The target is glycine cleavage system H protein from an Actinomycetota bacterium.

Target sequence: MIKYTETYEYIIVDGNVGTVGISGEASDKLGEIYLVELPEIGKSFAKGQEAAVIESVKSAADVYCPVGGNVIEINSALETKPELVSNSPLEDGWLFKIEIADTSELAELMDREEFKKHLNEES

Starting nanobody, numbered sequentially along the chain: EVQLVESGGGLVQPGGSLRLSCVGSGRISSFIIVGWYRQAPGQEPEFLARIPGRDTTYYADSVKGRFTISRDLAKSTVYLQMDYLKPEDTAVYYCNAKRPFEDDQAWGQGTQVTVSS

The predicted pose of the binder on its target:
Amino acid sequence: MIKYTETYEYIIVDGNVGTVGISGEASDKLGEIYLVELPEIGKSFAKGQEAAVIESVKSAADVYCPVGGNVIEINSALETKPELVSNSPLEDGWLFKIEIADTSELAELMDREEFKKHLNEES
Amino acid sequence: EVQLVESGGGLVQPGGSLRLSCVGSGRISSFIIVGWYRQAPGQEPEFLARIPGRDTTYYADSVKGRFTISRDLAKSTVYLQMDYLKPEDTAVYYCNAKRPFEDDQAWGQGTQVTVSS
Repeated sequence: MIKYTETYEYIIVDGNVGTVGISGEASDKLGEIYLVELPEIGKSFAKGQEAAVIESVKSAADVYCPVGGNVIEINSALETKPELVSNSPLEDGWLFKIEIADTSELAELMDREEFKKHLNEES
Repeated sequence: EVQLVESGGGLVQPGGSLRLSCVGSGRISSFIIVGWYRQAPGQEPEFLARIPGRDTTYYADSVKGRFTISRDLAKSTVYLQMDYLKPEDTAVYYCNAKRPFEDDQAWGQGTQVTVSS
């Protein structure tokens, strides 16, 4: 199951584990990405809290945690290959994984079709 | 680009309340992340509250439980309700609006809040 936030993050859910990254639409707004600041494993975040930072030649962007959770894994490949966030946002370019604290928060997020409508309304 | 105007500041006694408004020009509706910040003289700016999107809110620990951010999309306005104000809340308050993953952002000119007996 994949869900999207109004600020263009995604979460891919398998049981109570969520894989967090930014959508292809978000990565398209960024220029060349040269640094990704990932959260510490073991740290907890609330829904909407800044959890990571992506730095590109155009801008530095906060990544907001889609739902509350505790970080259980980070994508360490991004230390040397930050471009994966642009080149493979939904596969190799994921940012971190959380153990979801309250799965009912997922119902507040958008599916793919709702996210597409959101993008059109913001354009 | 986008113009923001803060209002609602003023002088208030400790324990009092104020409601700040941040009104956007005709282009503010295209920004989806709005936040409130404050800065006292000689200090770094401090984040207070953010409303990314329509319903998600996030607060700094220093104001959680006392401040409430809300949005009226029809009026292109974001509010900061501030309750139980303390002298340490004295600062110039700014609103900020930006689109996710873009460098463009707008700041207001600020509104002074003074909390003193």

All structures and outcomes here come from computation, not from experiment.

## Mutant 1: G53A and Y58I

When G53A and Y58I are modeled in CDR2, the complex is strongly destabilized. In the parent sequence, Gly53 only grazes target Glu6, while Tyr58 rests against target Gln49 and hydrogen-bonds to it. The mutant has no reliable pose, and either substitution could be responsible.

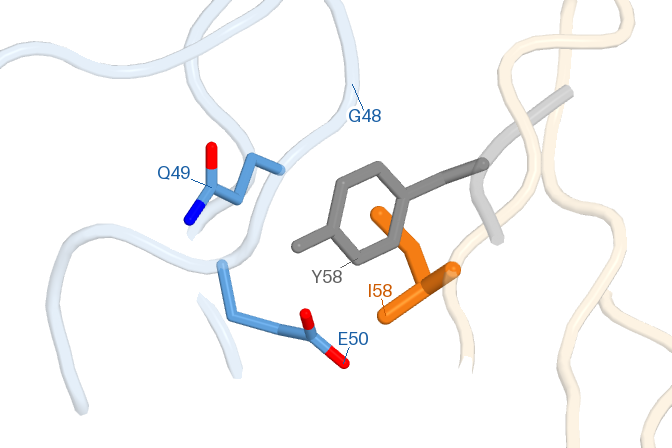
Y58I near target Gly48, Gln49 and Glu50, with the old side chain gray, the new one orange and target residues blue. In every panel, a dashed line is a polar contact in that particular model; the text goes by what most predictions agree on, which may be fewer bonds.

## Mutant 2: R54D and Y58F

Introduced into the binder, R54D and Y58F give a much lower predicted affinity. Arg54 in CDR2 holds target Glu6 through a salt bridge and a backbone hydrogen bond, so aspartate may turn attraction into repulsion. Phe58 also lacks the hydroxyl of tyrosine. No dependable pose emerges to separate the effects.

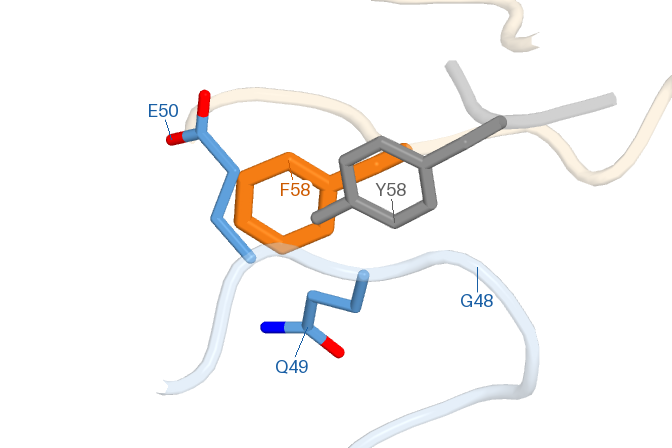
Y58F beside target Gly48, Gln49 and Glu50.

## Mutant 3: P100E

For the binder carrying P100E, predicted association is heavily disfavored relative to the parent sequence. Pro100 in CDR3 lies against target Thr7 and Tyr8, and the mutant cannot be placed with confidence. Glutamate probably loosens the loop and brings charge to a spot that suits a nonpolar ring.

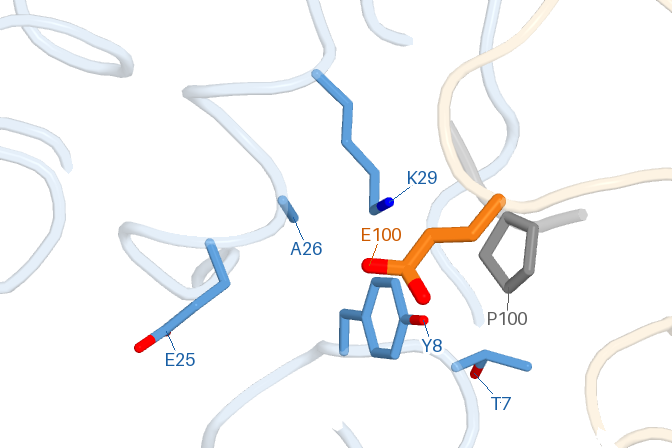
P100E laid onto the parent's pose, with target Thr7, Tyr8, Glu25, Ala26 and Lys29.

## Mutant 4: Y58R

Scoring Y58R suggests poorer binding. The flat ring that meets target Gln49 gives way to a flexible, charged chain, and the pose becomes uncertain. The ring may matter more here than the ability to donate hydrogen bonds.

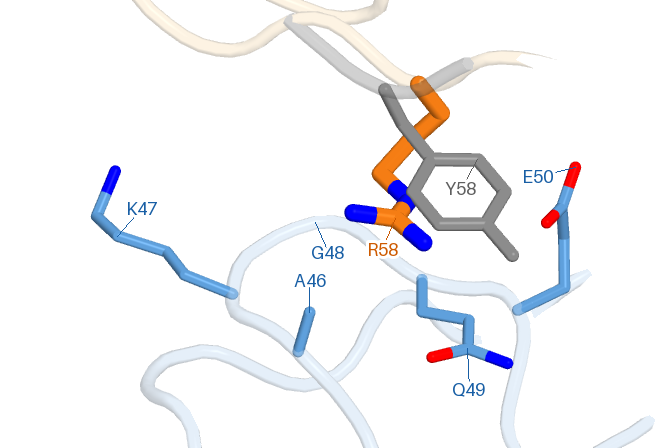
Y58R alongside target residues Ala46 to Glu50.

## Mutant 5: I32L and I33Q

Modeling I32L and I33Q in CDR1 leaves the complex far less stable. Ile32 originally touches target Glu6 and Thr7, and Ile33 touches Thr7 and Tyr64. Changing the shape of one and the polarity of the other may spoil this fit, but the mutant has no trustworthy pose to confirm it.

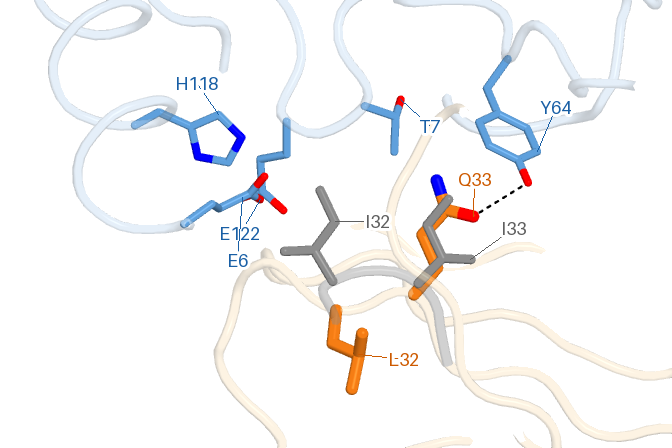
I33Q and I32L with target Glu6, Thr7, Tyr64, His118 and Glu122.

## Mutant 6: D55T and Y58F

D55T and Y58F together improve the predicted affinity. Phe58 gives up the hydrogen bond to target Gln49 but lies across Ala46, Gly48 and Gln49, while binder Ile32 loses contact with Thr7. Neither residue at CDR2 position 55 contacts the target steadily, though removing an acid may help near target Glu6.

Neither substitution can be credited alone, but Phe58 is evidently tolerated, which casts suspicion on R54D in mutant 2. This mutant becomes the parent sequence.

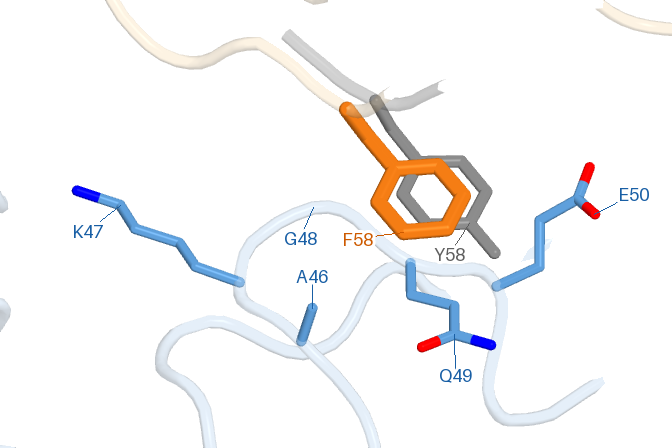
Y58F next to target residues Ala46 to Glu50.

## Mutant 7: F58Y and P100I

With F58Y and P100I, modeled association is less favorable than for the parent sequence. Tyr58 regains its hydrogen bond to target Gln49, and Ile100 keeps proline's contacts with Thr7 and Tyr8. CDR3 adds hydrogen bonds to target Ser59 and Ala60, but binder Phe101 loses Ile22, Ile33 loses Thr7, and the salt bridge from Glu102 to target Lys29 breaks. Without proline the loop may settle differently, although the two substitutions are not separated.

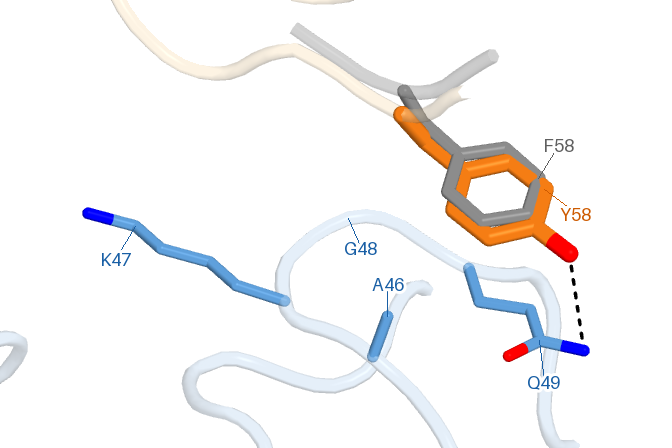
F58Y with target Ala46, Lys47, Gly48 and Gln49.

## Mutant 8: G53E

The calculation for G53E points to weaker binding. Glycine only brushes target Glu6, whereas glutamate puts a negative charge close to target Glu122. That repulsion plausibly outweighs the new contacts that binder Arg54 and Thr55 make with Glu6.

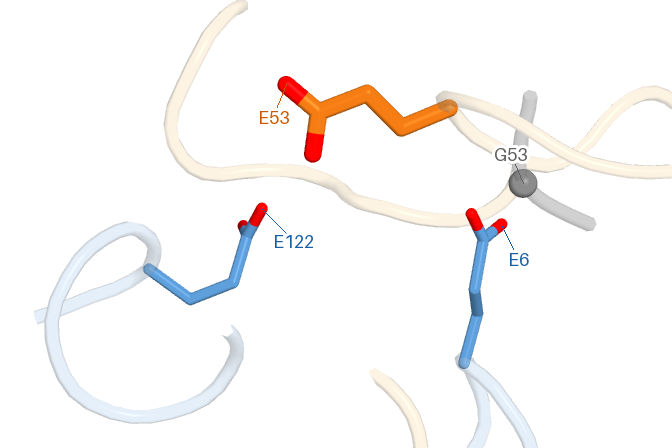
G53E with target Glu6 and Glu122.

## Mutant 9: F58L and D103E

When F58L and D103E are modeled, the complex is destabilized. Leu58 keeps only target Gln49 of the three residues that phenylalanine covers. In CDR3, Asp103 rests on target Ser59, while Glu103 hardly reaches Lys58 or Ser59. Both positions lose contact, so either may contribute.

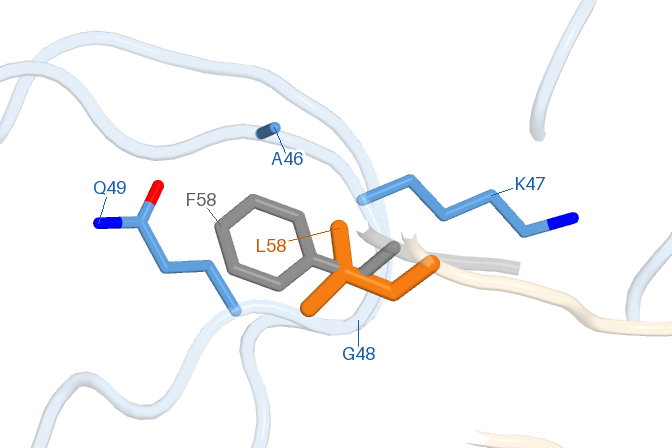
F58L beside target Ala46, Lys47, Gly48 and Gln49.

## Mutant 10: P52A

Introducing P52A into CDR2 gives a greatly improved predicted affinity. Proline and alanine both just skim target Glu6 and Thr7, and the only added contact is between binder Ile32 and target Tyr8. The contacts do not explain so large a gain, though a less constrained backbone might let the loops seat better. P52A is carried forward.

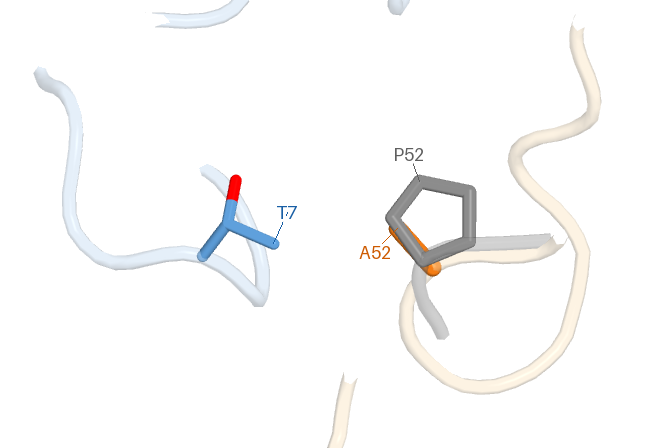
P52A near target Thr7.

## Mutant 11: I32E and R50N

For the binder carrying I32E and R50N, predicted association falls far below that of the parent sequence. Arg50 in CDR2 forms a salt bridge with target Glu50, hydrogen-bonds to the Gly48 backbone and leans on Tyr64. The shorter, neutral asparagine keeps only faint contact with Gly48 and Tyr64.

Glu32 loses isoleucine's contacts with target Tyr8 and Glu122, perhaps repelled by the latter. Binder Phe31 picks up contacts around target Glu122, but these apparently do not compensate.

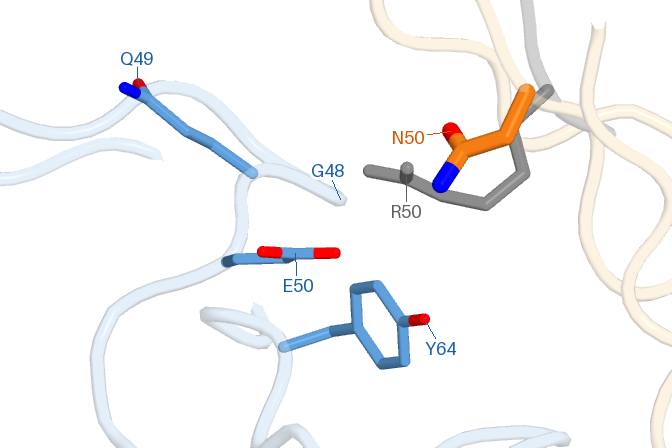
R50N with target Gly48, Gln49, Glu50 and Tyr64.

## Mutant 12: I32F

Scoring I32F suggests poorer binding. Isoleucine touches target Tyr8 and Glu122, but phenylalanine finds no lasting contact, and neighboring binder Phe31 engages target His118 and Leu119 instead. The ring is probably too bulky for this site.

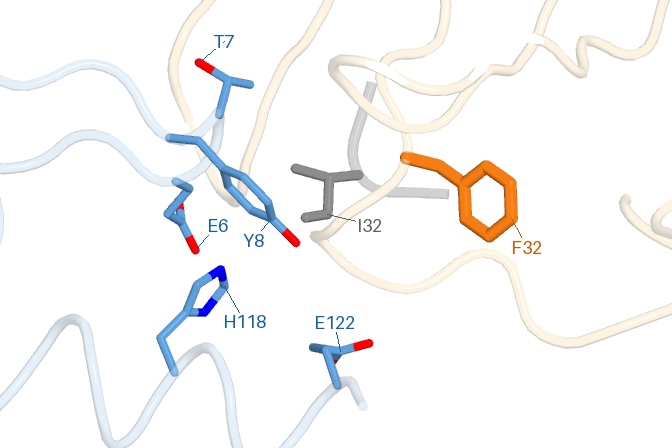
I32F among target Glu6, Thr7, Tyr8, His118 and Glu122.

## Mutant 13: I32Y and F101E

In the model, I32Y and F101E severely destabilize the complex, leaving no credible pose. Phe101 in CDR3 normally nestles among target Tyr8, Ile22, Ala26, Lys29, Leu30 and Ala61, a largely nonpolar pocket that should suit a carboxylate poorly. Tyr32 may add the same problem of bulk as Phe32.

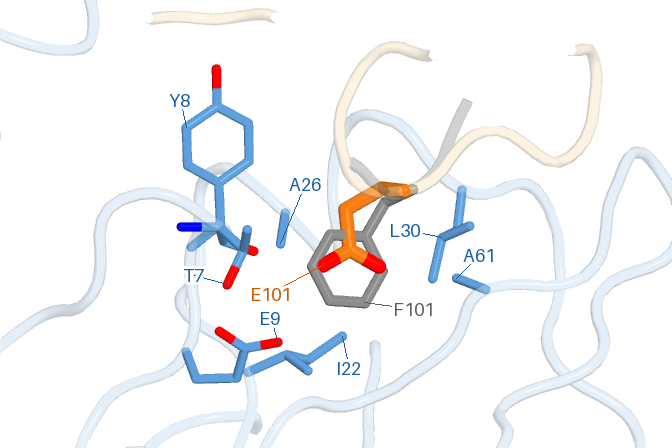
F101E with target Thr7, Tyr8, Glu9, Ile22, Ala26, Leu30 and Ala61.

## Mutant 14: I32N and D103A

The pair I32N and D103A raises the predicted affinity. Asn32 gives up isoleucine's contact with target Tyr8 but hydrogen-bonds to Glu122 and the Glu6 backbone, roles that suit a small neutral amide. Binder Thr55 and Thr56 also gain hydrogen bonds to Glu6, as Thr56 leaves Lys47.

Position 103 remains at the fringe of target Lys58 and Ser59. The new bonds make Asn32 the likelier contributor, but it is not tested alone. Both substitutions enter the parent sequence.

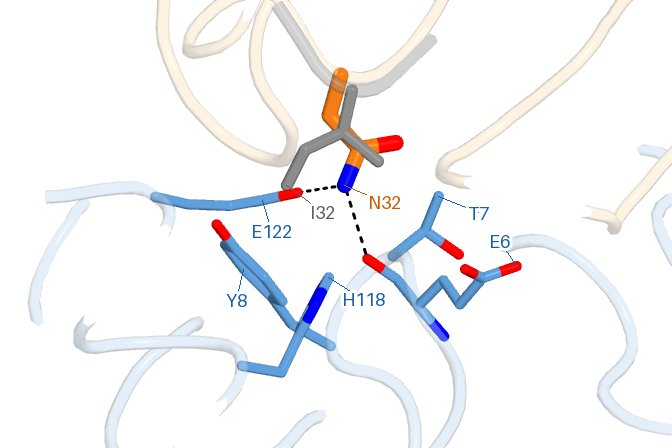
I32N among target Glu6, Thr7, Tyr8, His118 and Glu122.

## Mutant 15: F101S

With F101S, computed association is strongly disfavored relative to the parent sequence. Of the pocket that phenylalanine fills, serine reaches only target Leu30, and binder Thr55 loses a hydrogen bond to Glu6. This single substitution supports the view that the ring is a main anchor.

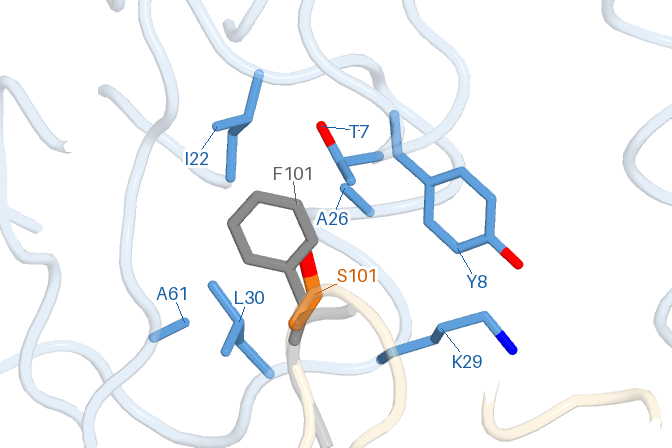
F101S with target Thr7, Tyr8, Ile22, Ala26, Lys29, Leu30 and Ala61.

## Mutant 16: S30N and F58L

The prediction for S30N and F58L is weaker binding. In CDR1, Asn30 loses serine's slight contact with target Glu122, while Leu58 only skims the stretch from Ala46 to Glu50. Hydrogen bonds from binder Asn32 to Glu122 and from Thr55 to Glu6 also disappear. Leucine again covers less than phenylalanine, though again it is not the only change.

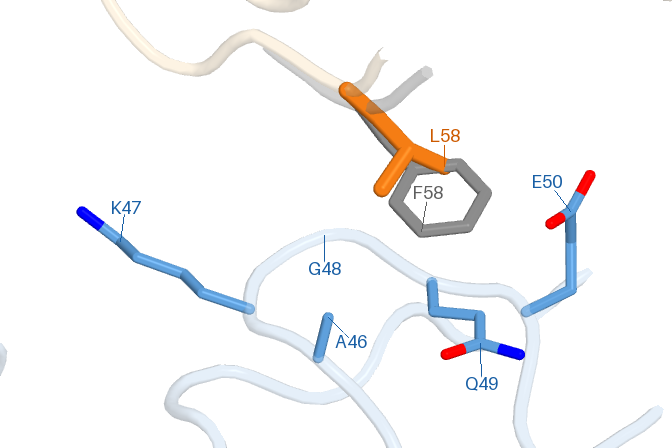
F58L alongside target residues Ala46 to Glu50.

## Mutant 17: R99Y

When R99Y is modeled in CDR3, the complex loses stability. Arg99 has no consistent target contact, and tyrosine merely grazes target Glu122. Binder Glu102 no longer rests against target Lys29, which hints at a shift in the loop, but the contacts offer little further explanation.

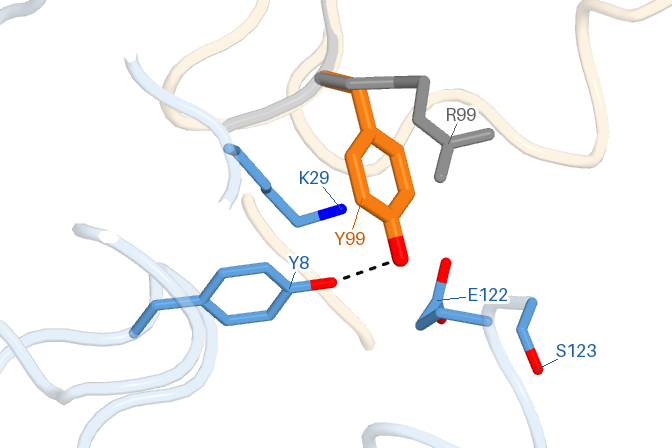
R99Y with target Tyr8, Lys29, Glu122 and Ser123.

## What the predictions favor

The best design is mutant 14, carrying I32N, P52A, D55T, Y58F and D103A. Its modeled interface is confident, and it is predicted to bind far better than the starting nanobody.

Final sequence: EVQLVESGGGLVQPGGSLRLSCVGSGRISSFNIVGWYRQAPGQEPEFLARIAGRTTTFYADSVKGRFTISRDLAKSTVYLQMDYLKPEDTAVYYCNAKRPFEADQAWGQGTQVTVSS

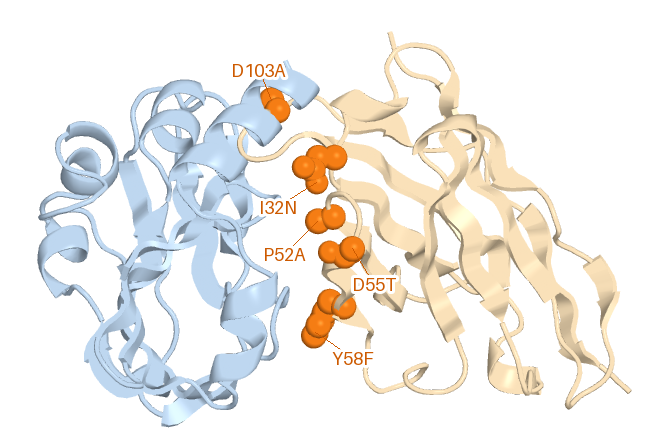
The whole final complex, with the target pale blue, the binder pale orange and side chains that differ from the start as orange spheres.

The predictions favor a large nonpolar ring at binder position 101, filling the pocket around target Tyr8, Ile22 and Leu30, with proline before it at 100. A second ring at 58 covers target Ala46, Gly48 and Gln49 and needs no hydroxyl, while Ile33 supplies nonpolar contact with Thr7 and Tyr64.

Around these, the favored design pairs opposite charges: binder Arg50 with target Glu50, Lys98 with Asp62, and Glu102 with Lys29. Target Glu6 and Glu122 are met by hydrogen-bond donors, with binder Asn32 reaching both and Arg54, Thr55 and Thr56 gathering on Glu6. Alanine is much preferred to proline at 52.

The models argue against acids at binder positions 32, 53, 54, 100 and 101, aromatic bulk at 32 or 99, and smaller or nonaromatic replacements at 58 and 101. Several of these warnings rest on paired substitutions and are less certain than those tested alone.